Designing a nanobody against an Acetobacterium GGDEF domain-containing protein

The target is a GGDEF domain-containing protein from Acetobacterium, possibly just one domain of it.

Target sequence: MDDLLENEYRRSNRTDLPFAVILLDVDQFKWVNDHFDHQAGDAILVELAKILRSSIRATDSVGRWGGEEFLIILPDTDETGAMNFAEKLRMRICEAHFEKPEHITASLGVTVYRGDCQLETIITRADHAMYAAKKAGRNQVHRI

Starting nanobody: EVQLVESGGGLVQAGGSLRLSCVASGITVGSTMMAWYRQPPGNERDWVATILGSITKYADSVKGRFTVSRDNAKNTLYLQMNSLEPEDTATYYCWDQKNGIWGQGTLVTVSS

The two are predicted to dock like this:
């Protein structure tokens, strides 16, 4: 009953206020592990997590969602706000200095819930958007 | 004040099972994206699993062997660990991603 995503879903349905979900994947992460080592890849994920946490508001949530994937939940955030946030985050990652390699990029998928799908579909939409960003050349943000 | 207390660690032989518990206070376990991490001796903390509502995600190294579950009545997060291997030896932590709070950890030692 006190489920974060479920609570945002119910709040949105009750209030008609949207919320955004963003999935982020580190570009060419396998290449980093193969070219340097797994410790270098792990260090990238640690530093990326710091960037993500410093980028979100107190009401937002971020967490590891896979081997090189992160999930971000932005309450009370419409399409414009979500895309602005995601693009700023993409640029911060792109401009940040990592150790090995010194620079990395990420592909981000954005979706905004407006009472238009079931709860389980929200993350799937973000995933499809992220996949589209990767297919389009990486280091970019797509929204569905 | 948010507090997370892990328990259930111990010495277990390879192939064995353990269930870890993380009791939360000051926060409801379902109100945030909760995670399990582990820190092998001499290494950094590694992500193990994330739970968000009914959705769970696992690191490849534990997929199929570990299961995360939640008991809202007890405000407790669980990690069921089966088919344990020596490489699973670590201090296990639960993590409240919203508040940035770690538990004190519980040690799991898997002997061959």
């Amino acid at each position: 009953m006190d489920d974060l995503l479920e609570n945002e879903y119910r709040r949105s349905n009750r209030t008609d206020l949207p919320f955004a979900v963003i999935l982020l994947d580190v570009d060419q992460f396998k290449w980093v592990n193969d070219h340097f080592d797994h410790q270098a890849g792990d260090a990238i994920l640690v530093e990326l997590a710091k960037i993500l946490r410093s980028s979100i508001r107190a009401t937002d949530s971020v967490g590891r969602w896979g081997g090189e994937e992160f999930l971000i939940i932005l309450p009370d955030t419409d399409e414009t706000g979500a895309m602005n946030f995601a693009e700023k985050l993409r640029m911060r990652i792109c401009e940040a200095h990592f150790e090995k390699p010194e620079h990395i990029t990420a592909s981000l998928g954005v979706t905004v819930y407006r009472g238009d799908c079931q709860l389980e579909t929200i993350i799937t939409r973000a995933d499809h958007a992220m996949y589209a960003a990767k297919k389009a050349g990486r280091n970019q943000v797509h929204r569905i | 004040e948010v507090q997370l207390v892990e328990s259930g660690g111990g010495l277990v032989q390879a192939g064995g099972s353990l269930r870890l518990s993380c009791v939360a206070s000051g926060i409801t376990v379902g109100s945030t994206m909760m995670a399990w991490y582990r820190q092998p001796p001499g290494n950094e903390r590694d992500w193990v699993a994330t739970i968000l509502g009914s959705i769970t995600k696992y690191a490849d190294s534990v997929k199929g062997r570990f299961t995360v579950s939640r008991d809202n009545a007890k405000n407790t997060l669980y990690l069921q660990m089966n088919s344990l291997e020596p490489e699973d030896t670590a201090t296990y932590y639960c993590w409240d991603q919203k508040n940035g709070i770690w538990g004190q950890g519980t040690l799991v030692t898997v002997s061959s």

All structures and binding changes described here are computed predictions, not laboratory measurements.

1. The first round pairs T32W in the nanobody's CDR1 with Q97L in CDR3, and ranks far worse than the starting design, our baseline. T32 only grazes target L4, while Q97 rests on target G63 and hydrogen bonds to the backbone of R64. The variant cannot be placed reliably on the target. Tryptophan may be too bulky here, but the pair does not isolate it.

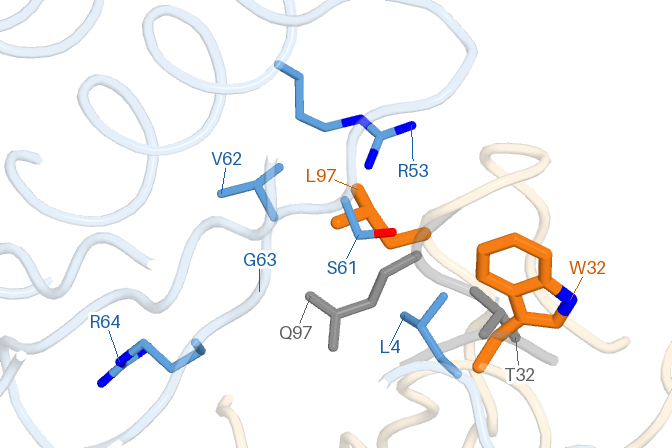
Q97L and T32W are overlaid on the baseline pose near target L4, G63 and R64, with old side chains gray, new ones orange and target residues blue. The close-ups each come from a single predicted structure, whose polar contacts are dashed; the text counts only contacts that most of the models share.

2. G30P in CDR1 with T50N in CDR2 is predicted to weaken binding. The G30 backbone hydrogen bonds to those of target D3 and L4, while T50 bonds to the target's R64 backbone and touches W65. No dependable pose emerges. Proline restricts the backbone and lacks an amide hydrogen, so it could disturb that pairing.

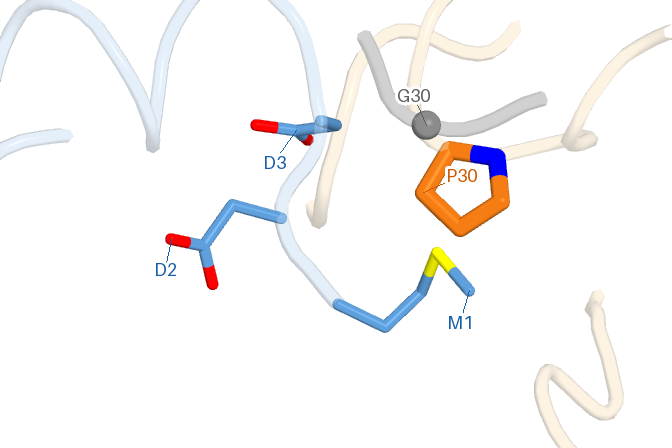
G30P is shown beside target M1, D2 and D3.

3. Combining M33E in CDR1 with T50W ranks far worse. M33 lies against V62 and G63 on a target strand, and T50 sits beside target W65. The new binding mode is uncertain, but burying a charge and crowding W65 are both plausible costs.

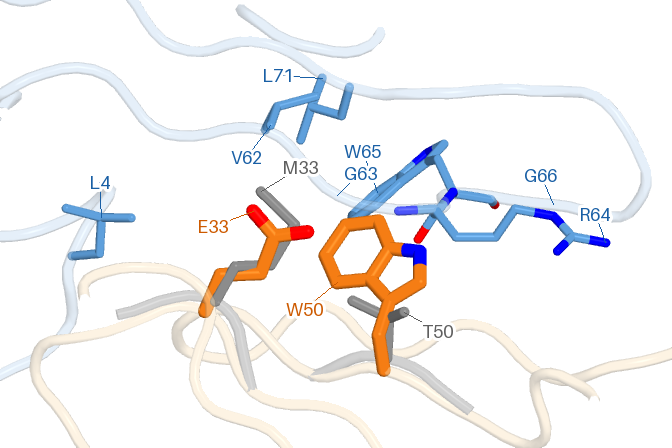
M33E and T50W are laid onto the baseline pose along target V62 to G66.

4. With S31F in CDR1 and N99Y in CDR3, predicted binding is much weaker. S31 pairs backbone to backbone with target D2, whereas N99 has no lasting contact. The variant has no trustworthy pose, so contacts cannot tell us which ring is responsible.

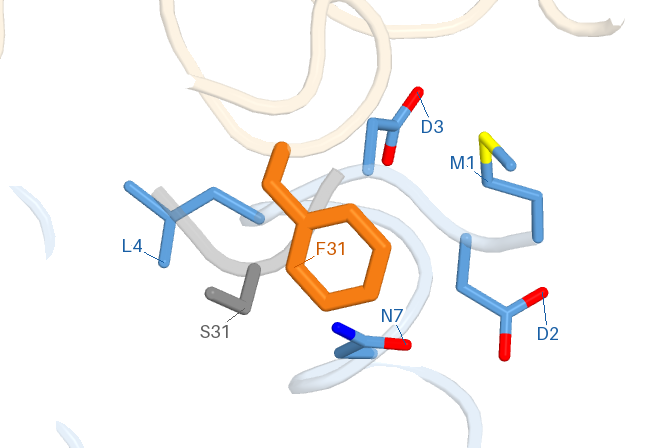
S31F appears with target D2, D3, L4 and N7.

5. G30M plus S31R is predicted to diminish binding sharply. Both original residues hold the target's N-terminal segment through backbone hydrogen bonds. Arginine might seem suited to the acidic D2 and D3 there, yet no convincing complex forms. Loop shape may matter more than matching charges.

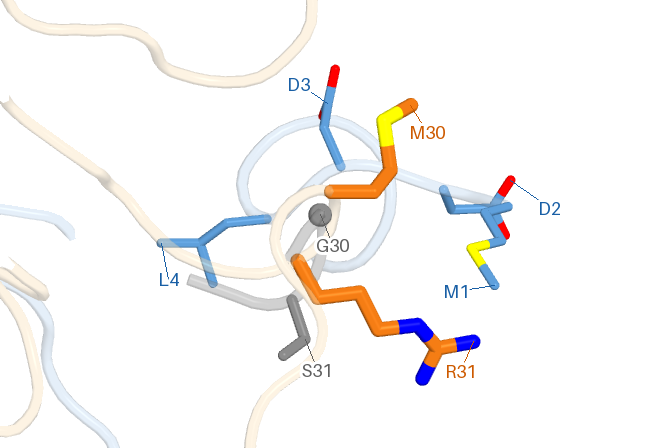
G30M and S31R are drawn with target M1 to L4.

6. S31F, now with T50R, ranks far worse. The baseline bonds to the target backbone at D2 and R64 from these positions, and the variant's placement is unresolved. Arginine may fit poorly where compact threonine sits, close to the target's positive R64, though S31F could also explain the result.

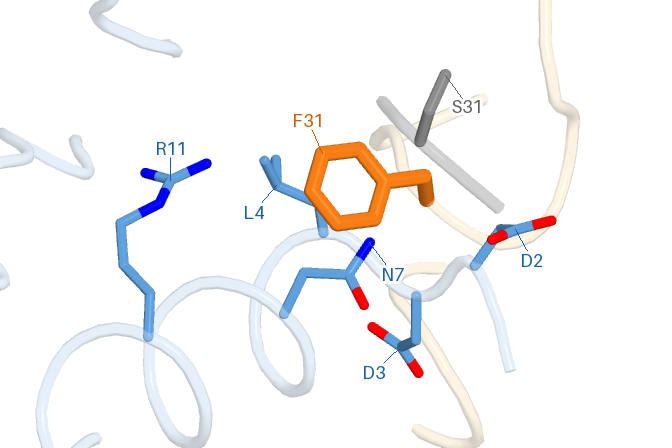
S31F is superimposed on the baseline pose near target D2, D3 and L4.

7. T32I together with G53Y in CDR2 is predicted to be very damaging. T32 and G53 only brush target L4 and D3, respectively, and the new contacts cannot be assigned with confidence. Glycine may be useful for its small size or flexibility even where it touches little.

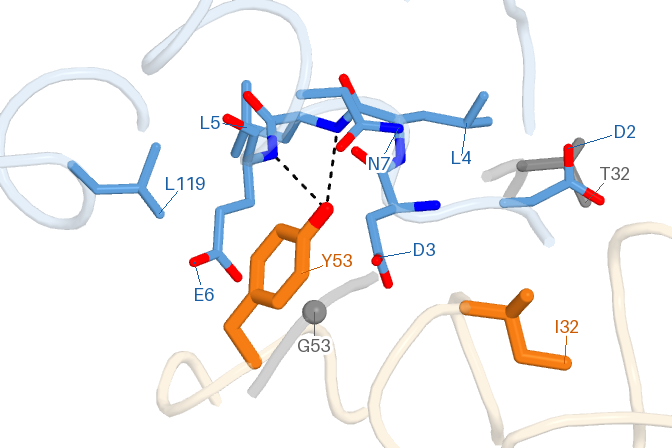
G53Y and T32I are shown with target D2 to N7 and L119.

8. M33I with Q97L ranks far better and becomes the baseline. I33 keeps target V62 and G63 and adds L71. L97 gives up glutamine's hydrogen bond to the target's R64 backbone, retains G63, and reaches A49, V62 and F70. In the framework, Y37 now packs against and hydrogen bonds to target R64, and E44 meets target Q39. Branched hydrophobic side chains appear to suit this largely nonpolar patch. Neither mutation earns the credit alone, but the presence of Q97L here casts suspicion on T32W in round 1.

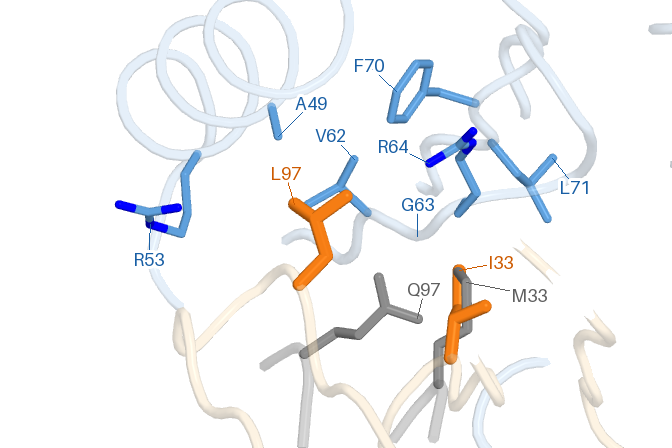
Q97L and M33I appear among target A49, V62, G63, F70 and L71.

9. On its own, S31L is predicted to strengthen binding, and it is carried forward. In the current baseline, serine merely skims target L4, whereas leucine lies against D2 and D3. Framework R70 and N72 gain hydrogen bonds to the target's D2 backbone, and I33 adds target S61. Leucine may supply enough surface to settle the target's N-terminal segment without the bulk of a ring or the charge of arginine.

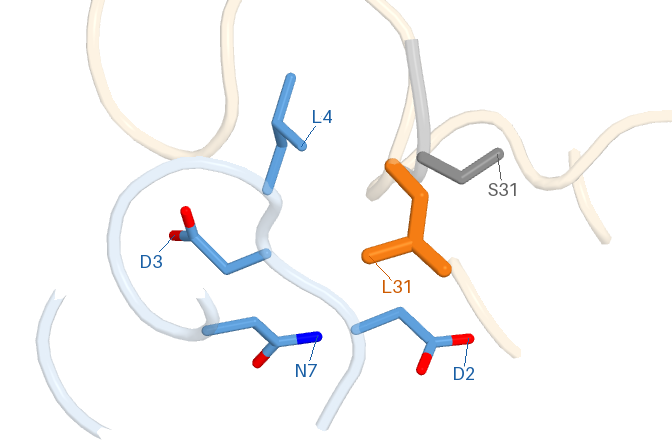
S31L is drawn beside target D2, D3, L4 and N7.

10. T32L and L97I together are predicted to boost binding, and both join the baseline. L32 lightly touches target L4, where threonine by now has no stable contact. I97 covers the same target residues as leucine: A49, V62, G63 and F70. Binder N72 also gains packing against target D2. These small differences do not clearly explain the gain.

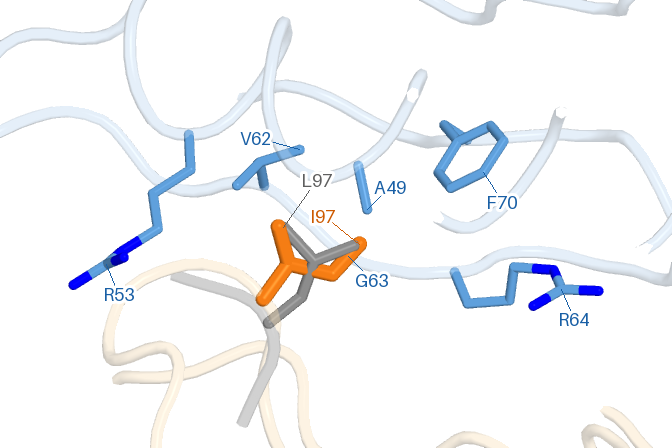
L97I is shown with target A49, V62, G63 and F70.

11. L31W with K57N in CDR2 ranks far worse. Position 31 shifts from target D2 to D3, and binder T28 and R70 lose their packing and backbone hydrogen bond, respectively, with D2. N57 preserves lysine's packing and hydrogen bond at target W65. This suggests that tryptophan upsets the contacts around D2, although K57N is not cleared.

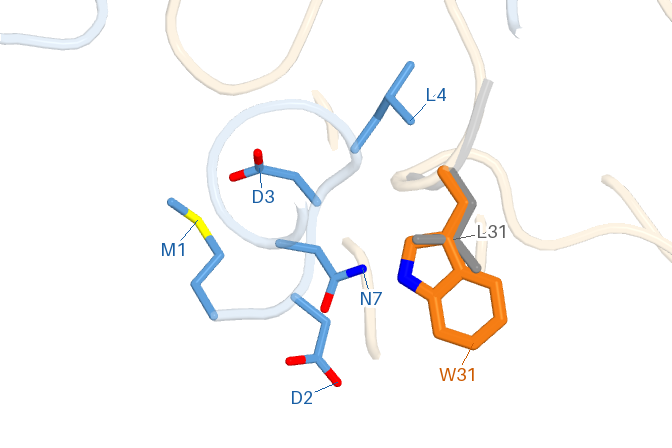
L31W appears next to target M1 to L4 and N7.

12. Predicted binding is much weaker after L52V and I55D, both in CDR2. L52 nestles among target L4, L5, W65 and I73, and I55 also leans on W65. No reliable pose is found. Valine may underfill the hydrophobic cluster, while aspartate would bring a charge to its edge.

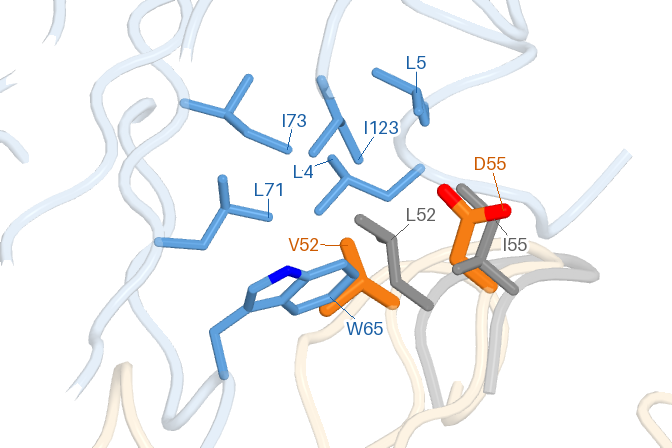
L52V and I55D are overlaid on the baseline pose near target L4, L5, W65 and I73.

13. The single mutation G53K is predicted to be highly damaging. Glycine scarcely meets target D3, while lysine reaches D3, E6 and L119. Binder K57 gains a salt bridge to target E69, but R70 loses its bond to the target's D2 backbone. Added contacts need not help: a side chain here may distort the loop or displace its neighbors.

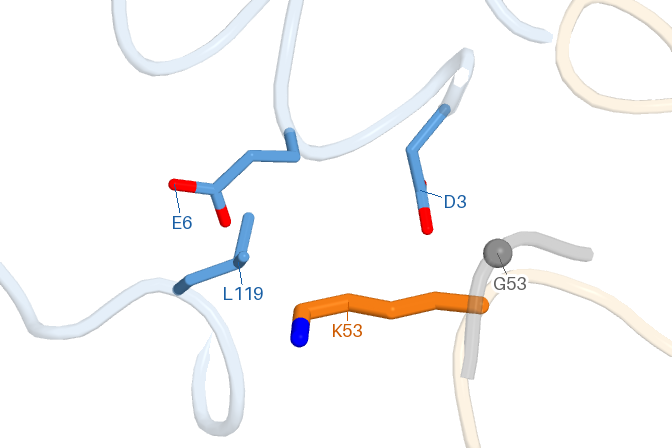
G53K is drawn with target D3, E6 and L119.

14. L31F combined with G53P ranks far worse. In the baseline, L31 rests on target D2 and G53 sits just within reach of D3. The variant has no well-defined pose. The outcome fits the earlier trouble with rings at 31 and replacements at 53, without separating the two.

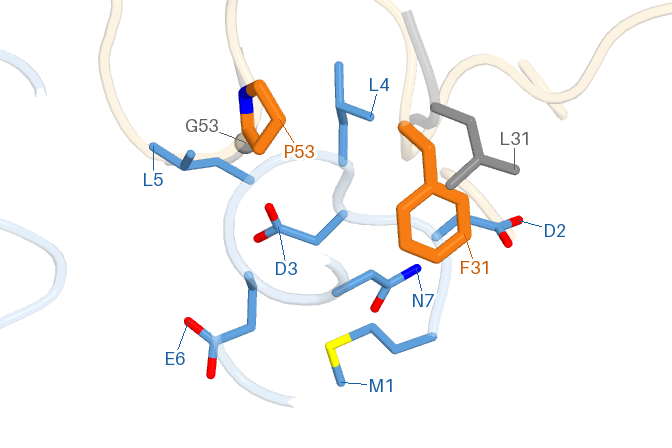
L31F and G53P are laid onto the baseline pose beside target M1 to N7.

15. L52I plus I97A is predicted to weaken binding greatly. I52 keeps leucine's partners and adds target L71, but A97 loses target A49 and F70 and only grazes R53, V62 and G63. Gains elsewhere, including binder W47 on target W65 and binder I55 on target I123, do not compensate. Lost filling at 97 seems the likelier cause, though it is not tested alone.

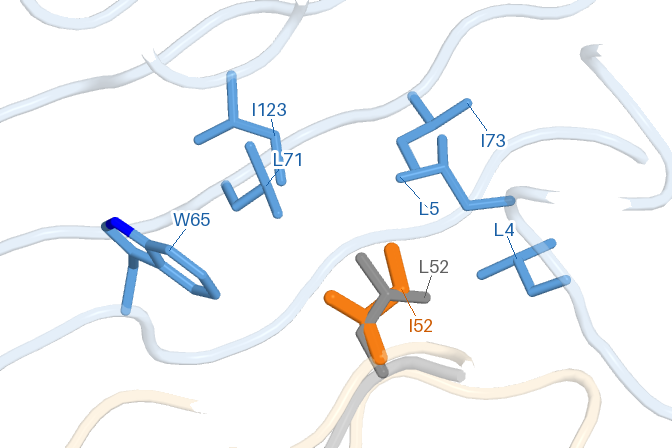
L52I is shown among target L4, L5, W65, L71 and I73.

16. G30S with K98L in CDR3 ranks far worse. S30 touches target D2 but lacks glycine's backbone bond to L4. L98 keeps a backbone hydrogen bond to target R53 and meets V62, yet loses lysine's packing on I56 and A58 and its bonds to the A58 and D60 backbones. Binder T28, I33 and E44 also lose contacts. Leucine cannot replace lysine's side-chain hydrogen bonds, so either mutation could plausibly be costly.

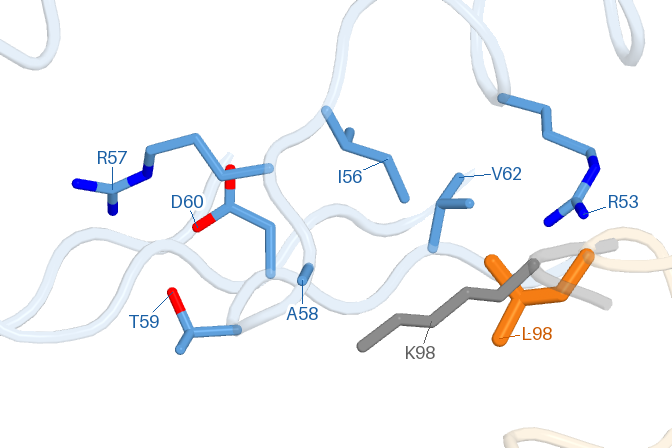
K98L appears with target R53, I56, A58, D60 and V62.

The best design overall comes from round 10. It carries S31L, T32L, M33I and Q97I, ranks far better than the start, and has a confidently predicted interface.

Final nanobody: EVQLVESGGGLVQAGGSLRLSCVASGITVGLLIMAWYRQPPGNERDWVATILGSITKYADSVKGRFTVSRDNAKNTLYLQMNSLEPEDTATYYCWDIKNGIWGQGTLVTVSS

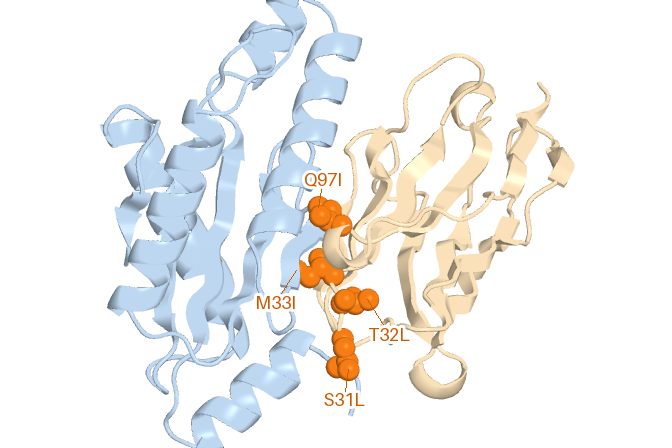
The whole complex shows the target in pale blue and the binder in pale orange, with side chains changed from the start as orange spheres.

For this target, the predictions favor medium-sized, branched hydrophobic side chains over the strand containing V62 and G63. Binder I33 and I97 share that surface, reaching target L71 and F70, respectively. Nearby, binder L52 fills the cluster of target L4, L5, W65 and I73, while binder T50, I55 and K57 surround W65.

At the edges, the predictions favor keeping hydrogen bonds to the target backbone: binder G30 to L4, R70 and N72 to D2, T50 to R64, and K98 to A58 and D60. Leucine is the preferred residue among those tried at binder position 31, and glycine is best kept at 53. The changes to avoid are rings at 31 or 32, acidic residues at 33 or 55, a very small side chain at 97, and replacement of G30, T50 or K98. These last cautions come from paired mutations, so each is less certain than the single-mutation predictions for S31L and G53K.